Our target is peptide-methionine (R)-S-oxide reductase from an arthropod, an enzyme that repairs oxidized methionine. The site we are looking at consists mostly of loops, with a cluster of lysines and arginines, a hydrophobic patch of proline, phenylalanine and tryptophan, and a short glycine-cysteine stretch.

Here is the target sequence: MATSFVVDRENLKQRLTNLQYNVTQNGYTEEPFTGEYNNCNDGGIYSCIVCEQQLFTSETKYESGCGWPAFFDSLDMNKLCFKPDYKKAPRIRTEITCAKCDAHLGHLFENGPKPTGKRYCINSASLKFERFPQQHS

The binder is a nanobody of 119 residues, which starts out like this: QVKLQESGGGLVQPGESLTLSCAVSVRISEYYSTGWYRQAPGKQREMVASIGRDGSTNYLDSVKGRFTVSRDNTKNTVKLQMNSLKPEDTAIYYCNAVEWDEDDADVYWGQGTQVTVSS

A model of the two together, with the target as the first chain:
């Protein structure tokens, strides 16, 4: 049995906004087109807001038009867990959680662009962005 | 199954205006977001103007004051009025519609219309 990250929920409530807490801990989805990173085009790394595990790079972020941050690939699939989501049976969706802390991130869809054909549809509220150092600055 | 058809693109001189129109093949009057995106060669597609489900509009900073997006839900038409066009506005322009089912989205794209502003 793998060692898991232990989440202190009282600490999370103190340091996360209500939206961030509800998205990551209670599986809420932020309203479309409202997320901080929906229109972010800066180069950098997106990490889990709960445990800071690096999850996505800006190089795989693309404009899906869906109203949430979308990525066609992850940094490392081992840092994500993919779980069946039966809430909309008979349609079964794939939930994405952070492999380290089990924070809800969003859902995986198969209607993404090449090369993967995948759309990682992720709540901004589950992410923390760190910009790459700029050259010449 | 939603189909979108753009029209109104063309070749224009700097400073001129164009109106792009997007006809949508089915009713999209519910919790739909619609908008206009563009893609220049070698660049990522970027949002130019959007209309949220509450009717609020958003614009790319470089087009604010020059472009106006509008939507007629009863006619299933989305328009982009582009004034004071510049060479950097040259791109293929796409309209889209987003149909939400709670926390899931189906995104529909048109085939695009070319806008070329001579340099």

Every structure and binding effect you will meet here comes from computational prediction, and none has been measured. Residues are numbered sequentially along each chain, without an antibody numbering scheme. Each mutant is made from the best design so far, which we call the parent sequence, and is compared with it.

We begin with Arg53Glu + Val98Ile + Asp101Asn, predicted to be a weaker binder than the parent sequence. In the parent, Arg53 in CDR2 forms a salt bridge with target Glu31. In CDR3, Val98 rests against target Cys66, and Asp101 holds target Lys88 through a salt bridge and a backbone hydrogen bond. The mutant cannot be placed reliably on the target. Reversing one paired charge and removing another is a plausible cause, though we cannot separate the three swaps.

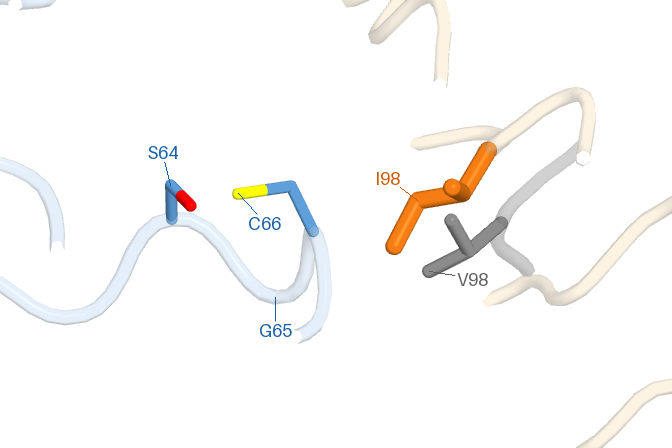
Here is Val98Ile beside target Ser64, Gly65 and Cys66, with the old side chain in gray, the new one in orange and the target's residues in blue. Each close-up shows one of several predicted models, with close polar atoms joined by dashes; some don't hold up in repeat predictions, and the text doesn't count them.

Next, modeling suggests that Asp104Leu, in CDR3, loosens binding. The aspartate pairs with target Arg91 and lies against target Phe109, whereas the leucine mutant has no dependable binding position. Leucine might suit a phenyl ring, but it offers arginine no opposite charge, so the lost salt bridge probably matters.

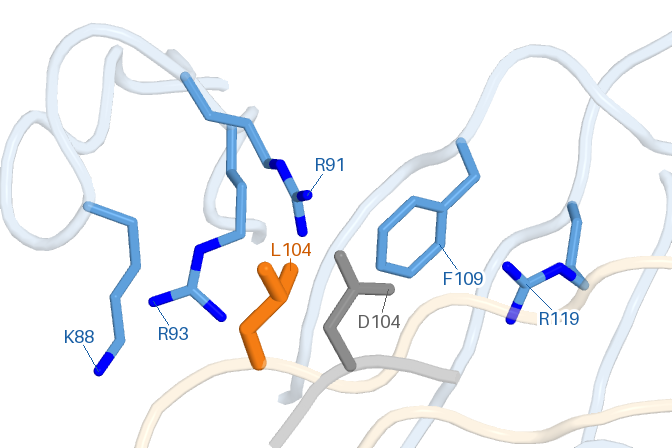
Asp104Leu is shown among target Lys88, Arg91, Arg93 and Phe109.

Now take Ser33Tyr + Asp101Tyr + Asp103Gln, which in the prediction neither helps nor hurts binding appreciably. The binder's Ser33, in CDR1, touches target Phe33; tyrosine keeps that contact, reaches target Pro32 and hydrogen-bonds to target Glu31. Meanwhile, Tyr101 only grazes target Lys88. Asp103 in CDR3 has a hydrogen bond to target Thr29 and salt bridges to target Lys88 and Arg93, but Gln103 merely brushes the threonine. Gains in one loop may offset losses in the other. We keep the parent sequence.

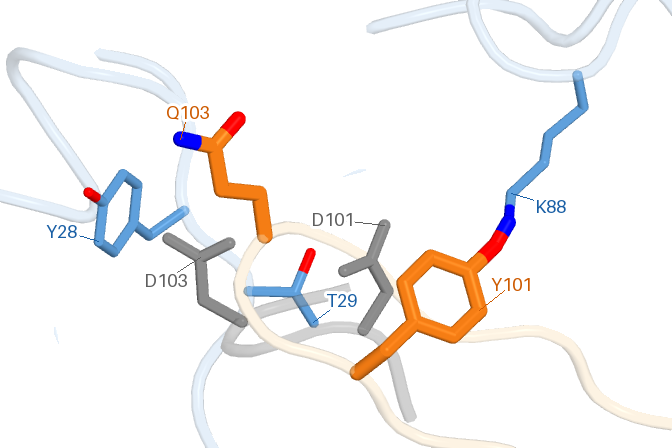
Asp103Gln and Asp101Tyr appear with target Tyr28, Thr29 and Lys88, the old binder laid onto the new pose.

As a variant of the parent sequence, Asp101Glu + Asp103Ser + Ala105Tyr is expected to be a weaker binder. No convincing complex emerges, so we reason from the old contacts. Glutamate preserves the charge at 101, but serine removes the one that engages target Lys88 and Arg93, and tyrosine puts a large ring where Ala105 of CDR3 meets target Trp68. Lost charge or crowding could be responsible.

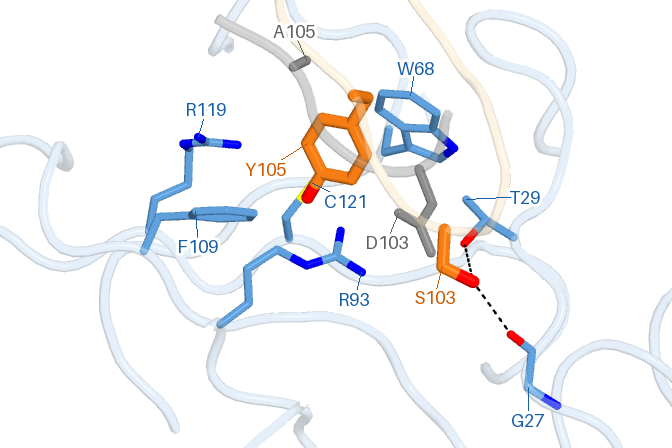
Asp103Ser and Ala105Tyr are drawn with target residues including Thr29, Trp68 and Arg93.

For Ser33Asp, the model points to looser binding. Where this mutant would sit is uncertain. The serine lies against target Phe33, and a carboxylate is costly to strip of water, so aspartate is probably a poor neighbor for that ring.

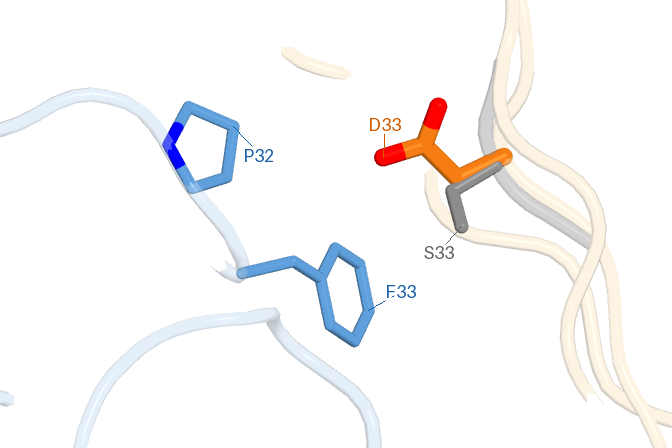
Ser33Asp is seen near target Pro32 and Phe33, with the mutant laid onto the earlier design's pose.

We turn to Ser33Ala + Trp100Ile + Asp104Glu, which helps predicted binding greatly. Ala33 keeps the contact with target Phe33 while shedding a polar hydroxyl. In CDR3, Trp100 touches target Pro32 and Trp68, and isoleucine retains only the proline. Glu104, one methylene longer than aspartate, bridges to both Arg91 and Arg93 of the target, and lies against Lys88 and Arg93 in place of Phe109. Nearby, binder Glu102 gains salt bridges to target Lys87 and Lys88, and binder Ala105 meets target Cys66. The richer charge network is an attractive explanation, but no single swap can claim the credit. All three go forward in the new parent sequence.

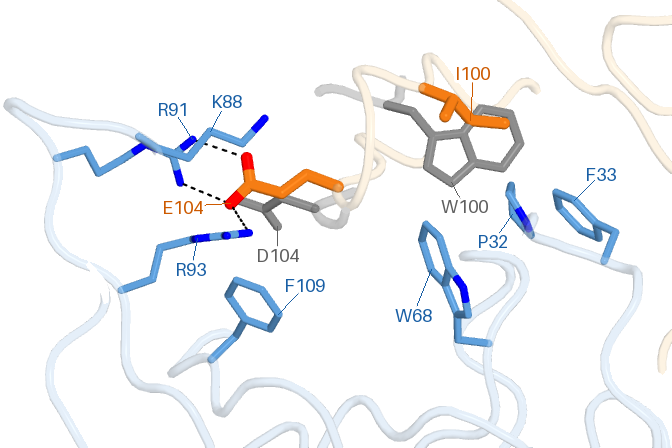
Asp104Glu and Trp100Ile are shown with target residues including Pro32, Trp68, Arg91 and Arg93.

Against this parent, Glu102Gly is computed to be a weaker binder. The glutamate's salt bridges to target Lys87 and Lys88 give way to faint contact with target Trp68 and Lys88, and binder Asp103 also loses its bridge to Lys88. Binder Met47 and Ser50 pick up target Phe33, apparently without making up the difference. Glycine removes a charge and may also make CDR3 floppier.

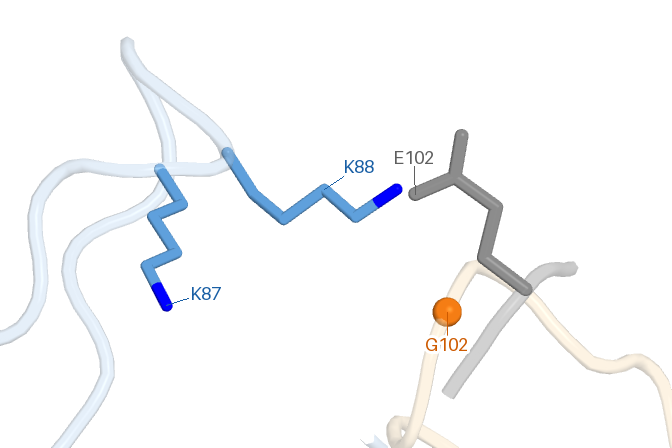
Glu102Gly appears beside target Lys87 and Lys88.

The modeled complex suggests that Asp103Ile loosens binding sharply. In the parent sequence, Asp103 touches target Thr29 and pairs with target Lys87, Lys88 and Arg93. Isoleucine settles against target Trp68 instead, and the nanobody shifts. Although binder Met47 gains target Phe33, Glu102 loses its bridges to the target lysines and Glu104 its bridge to target Arg91. This aspartate seems to help position its acidic neighbors.

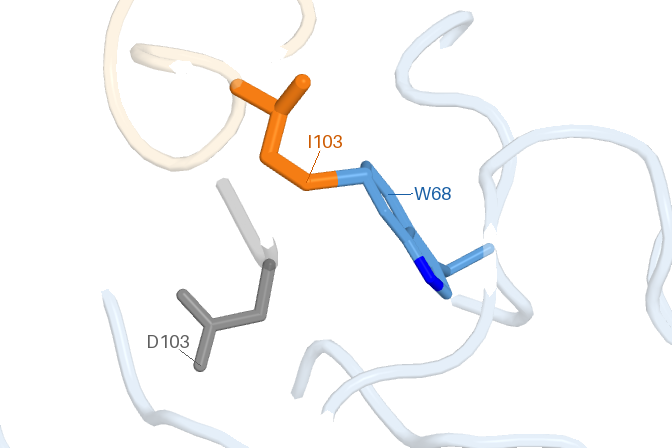
Asp103Ile is drawn with target Trp68, the old binder superimposed on the new pose.

At the same position, Asp103Phe hurts predicted binding badly. The ring lies against target Arg91, and again the nanobody moves. Binder Ala33 gains target Pro32, and binder Tyr37 and Met47 gain target Phe33, but Glu102 loses its lysine partners and Ala105 leaves target Cys66. Added hydrophobic contact appears to be a poor exchange for these salt bridges.

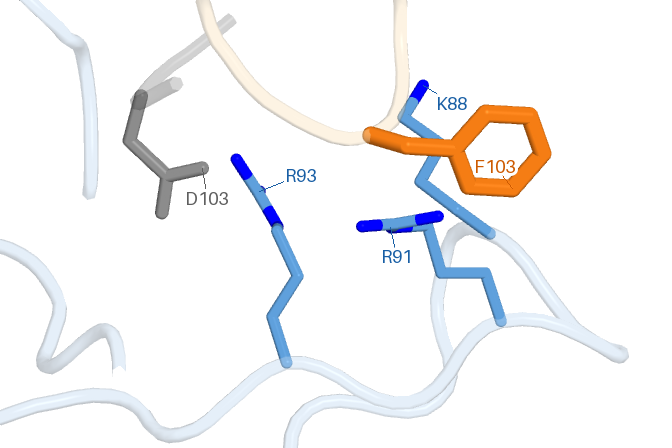
Asp103Phe is shown with target Lys88, Arg91 and Arg93, the old binder laid onto the new pose.

Next comes Ile100Leu + Asp103Lys + Val107Asp, predicted to be a far weaker binder than the parent sequence. There is no trustworthy arrangement to inspect. Leucine reshapes the side chain facing target Pro32, lysine brings positive charge to the target's basic cluster, and aspartate puts a charge where Val107 of CDR3 covers target Gly65 and Cys66. The charge changes are the likelier culprits, though neither is tested alone.

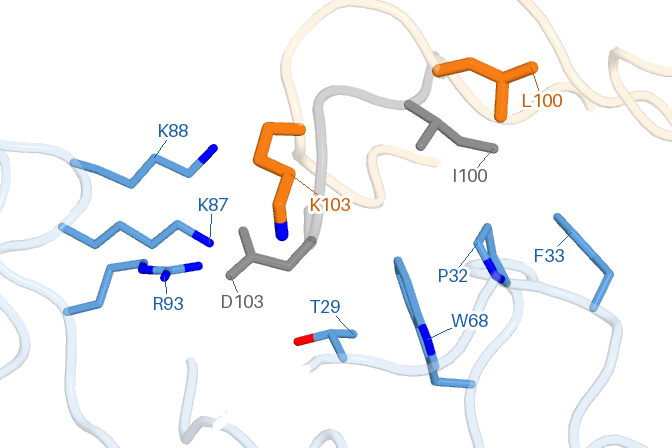
Asp103Lys and Ile100Leu are laid onto the earlier design's pose, near target Pro32, Lys87, Lys88 and Arg93.

With Glu104Arg, the modeled complex indicates much looser binding. A side chain that pairs with target Arg91 and Arg93 is replaced by a positive charge close to Arg91, which presumably repels it. Binder Glu102 also loses its bridge to target Lys87, and Asp103 loses its contact with target Thr29 and its bridge to Lys88. Binder Met47 and Ser50 again reach target Phe33 without rescuing the result.

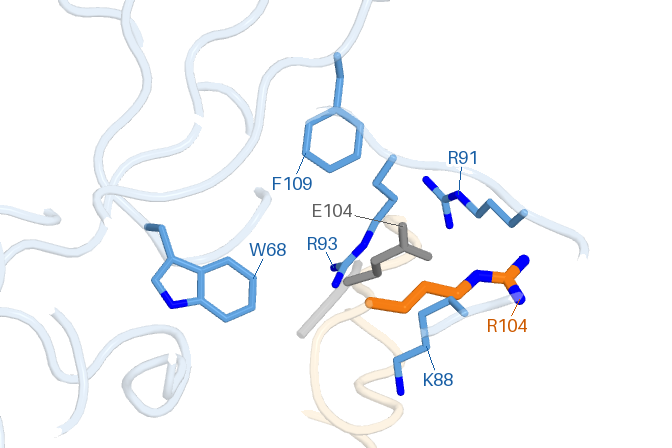
Glu104Arg is seen among target Lys88, Arg91, Arg93 and Phe109.

Over in CDR2, we evaluate Gly52Phe, which helps predicted binding by a wide margin. Glycine makes no lasting contact with the target, while the new ring rests against target Phe33. Binder Tyr32 now joins in, touching target Pro32 and Phe33, and binder Ile100 reaches target Trp68. This swap stands alone, so it earns the credit, probably by covering exposed hydrophobic surface while leaving the salt bridges in place. Phe52 becomes part of the parent sequence.

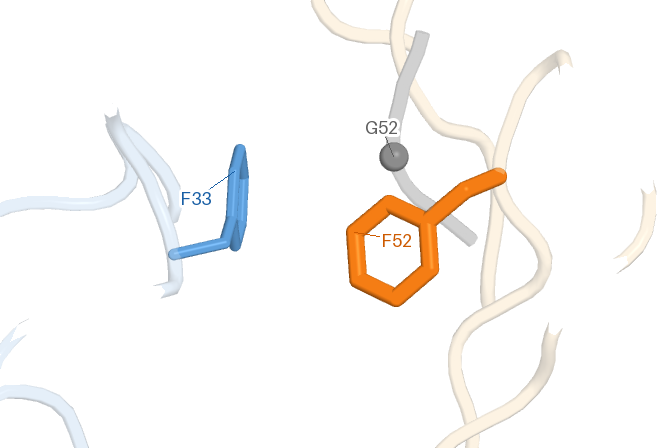
Gly52Phe is shown next to target Phe33.

As a variant of that parent, Phe52Tyr + Asn96Thr + Val107Leu is expected to be a much weaker binder. Tyr52 still meets target Phe33. In CDR3, Thr96 gives up the asparagine's glancing contact with target Gly65, and Leu107 keeps target Gly65 but loses Cys66. Binder Ala33 also parts from target Phe33, and framework Trp109 from target Gly65. These modest swaps may together spoil a close fit, but the contacts do not tell us which matters most.

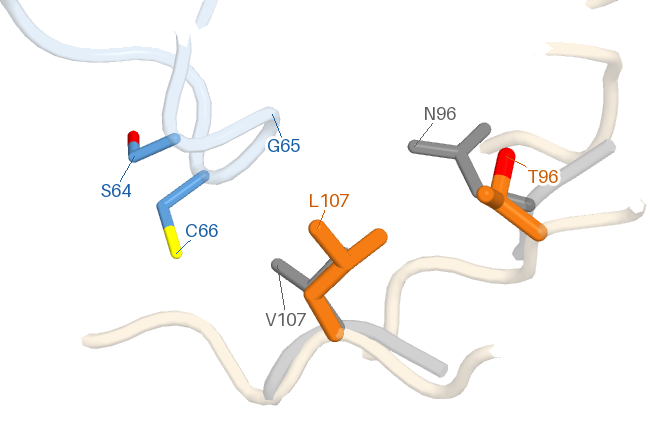
Val107Leu and Asn96Thr appear alongside target Ser64, Gly65 and Cys66.

Modeling suggests that Glu104Gln loosens binding relative to the parent sequence. Glutamine is nearly the same size and still lies against target Phe109, but a hydrogen bond to target Arg91 replaces the salt bridges to Arg91 and Arg93. Binder Asp103 gains a hydrogen bond to target Thr29 but loses its bridge to Lys87, and Asp101 loses its backbone hydrogen bond to target Lys88. With shape so similar, we can infer that the charge itself counts.

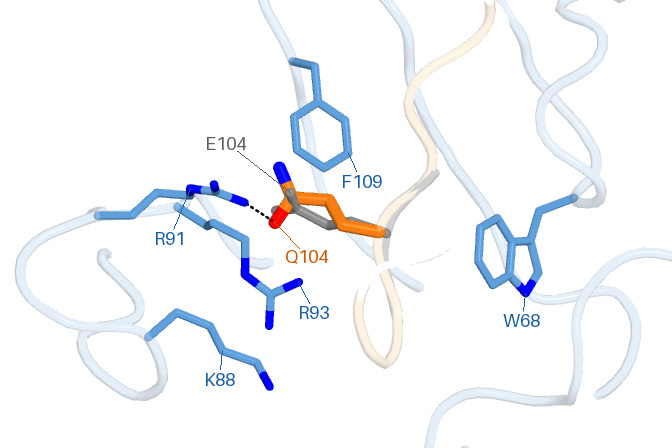
Glu104Gln is drawn with target Lys88, Arg91, Arg93 and Phe109.

Back in CDR1, Ala33Asn hurts computed binding severely. Alanine sits against target Phe33, and with asparagine the model finds no reliable placement. As with aspartate, a short, strongly polar side chain probably suits this surface poorly. Size alone is a less convincing explanation, since tyrosine is accommodated here, albeit with other swaps and before Phe52 is present.

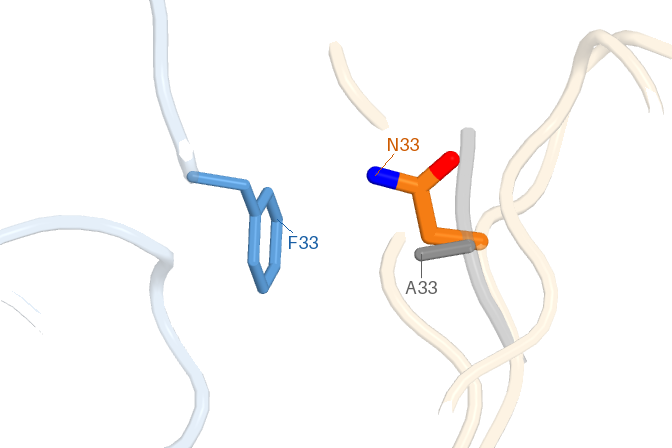
Ala33Asn is shown by target Phe33, with the mutant laid onto the earlier design's pose.

The best design overall therefore carries Ser33Ala + Gly52Phe + Trp100Ile + Asp104Glu. It is predicted to bind far better than the starting nanobody, and its interface is modeled with confidence.

Here is its sequence: QVKLQESGGGLVQPGESLTLSCAVSVRISEYYATGWYRQAPGKQREMVASIFRDGSTNYLDSVKGRFTVSRDNTKNTVKLQMNSLKPEDTAIYYCNAVEIDEDEADVYWGQGTQVTVSS

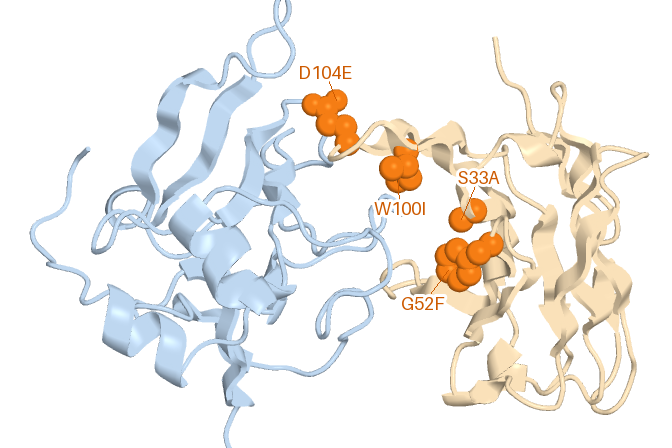
The whole final complex has the target in pale blue and the binder in pale orange, with side chains that differ from the start as orange spheres.

So what does this target want from a binder? First, the predictions favor an acidic CDR3 facing target Lys87, Lys88, Arg91 and Arg93. Asp101, Asp103 and Glu104 carry the final salt bridges, and single swaps support the need for negative charge at 103 and 104. Glutamate is also preferred to glycine at 102, although it is not among the final design's main contacts.

Second, they favor hydrophobic cover over target Pro32, Phe33 and Trp68: on the binder, phenylalanine at 52 and alanine at 33, supported by Tyr32, Val98 and Ile100. Third, they favor preserving the fit along target Gly65 and Cys66, made by the binder's compact Ala105 and Val107 and its framework aromatics Tyr37 and Trp109, though the evidence there comes only from combined swaps.

The predictions argue against hydrophobic or positive side chains at binder positions 103 and 104, against aspartate or asparagine at 33, and against extra packing bought at the cost of the CDR3 salt bridges.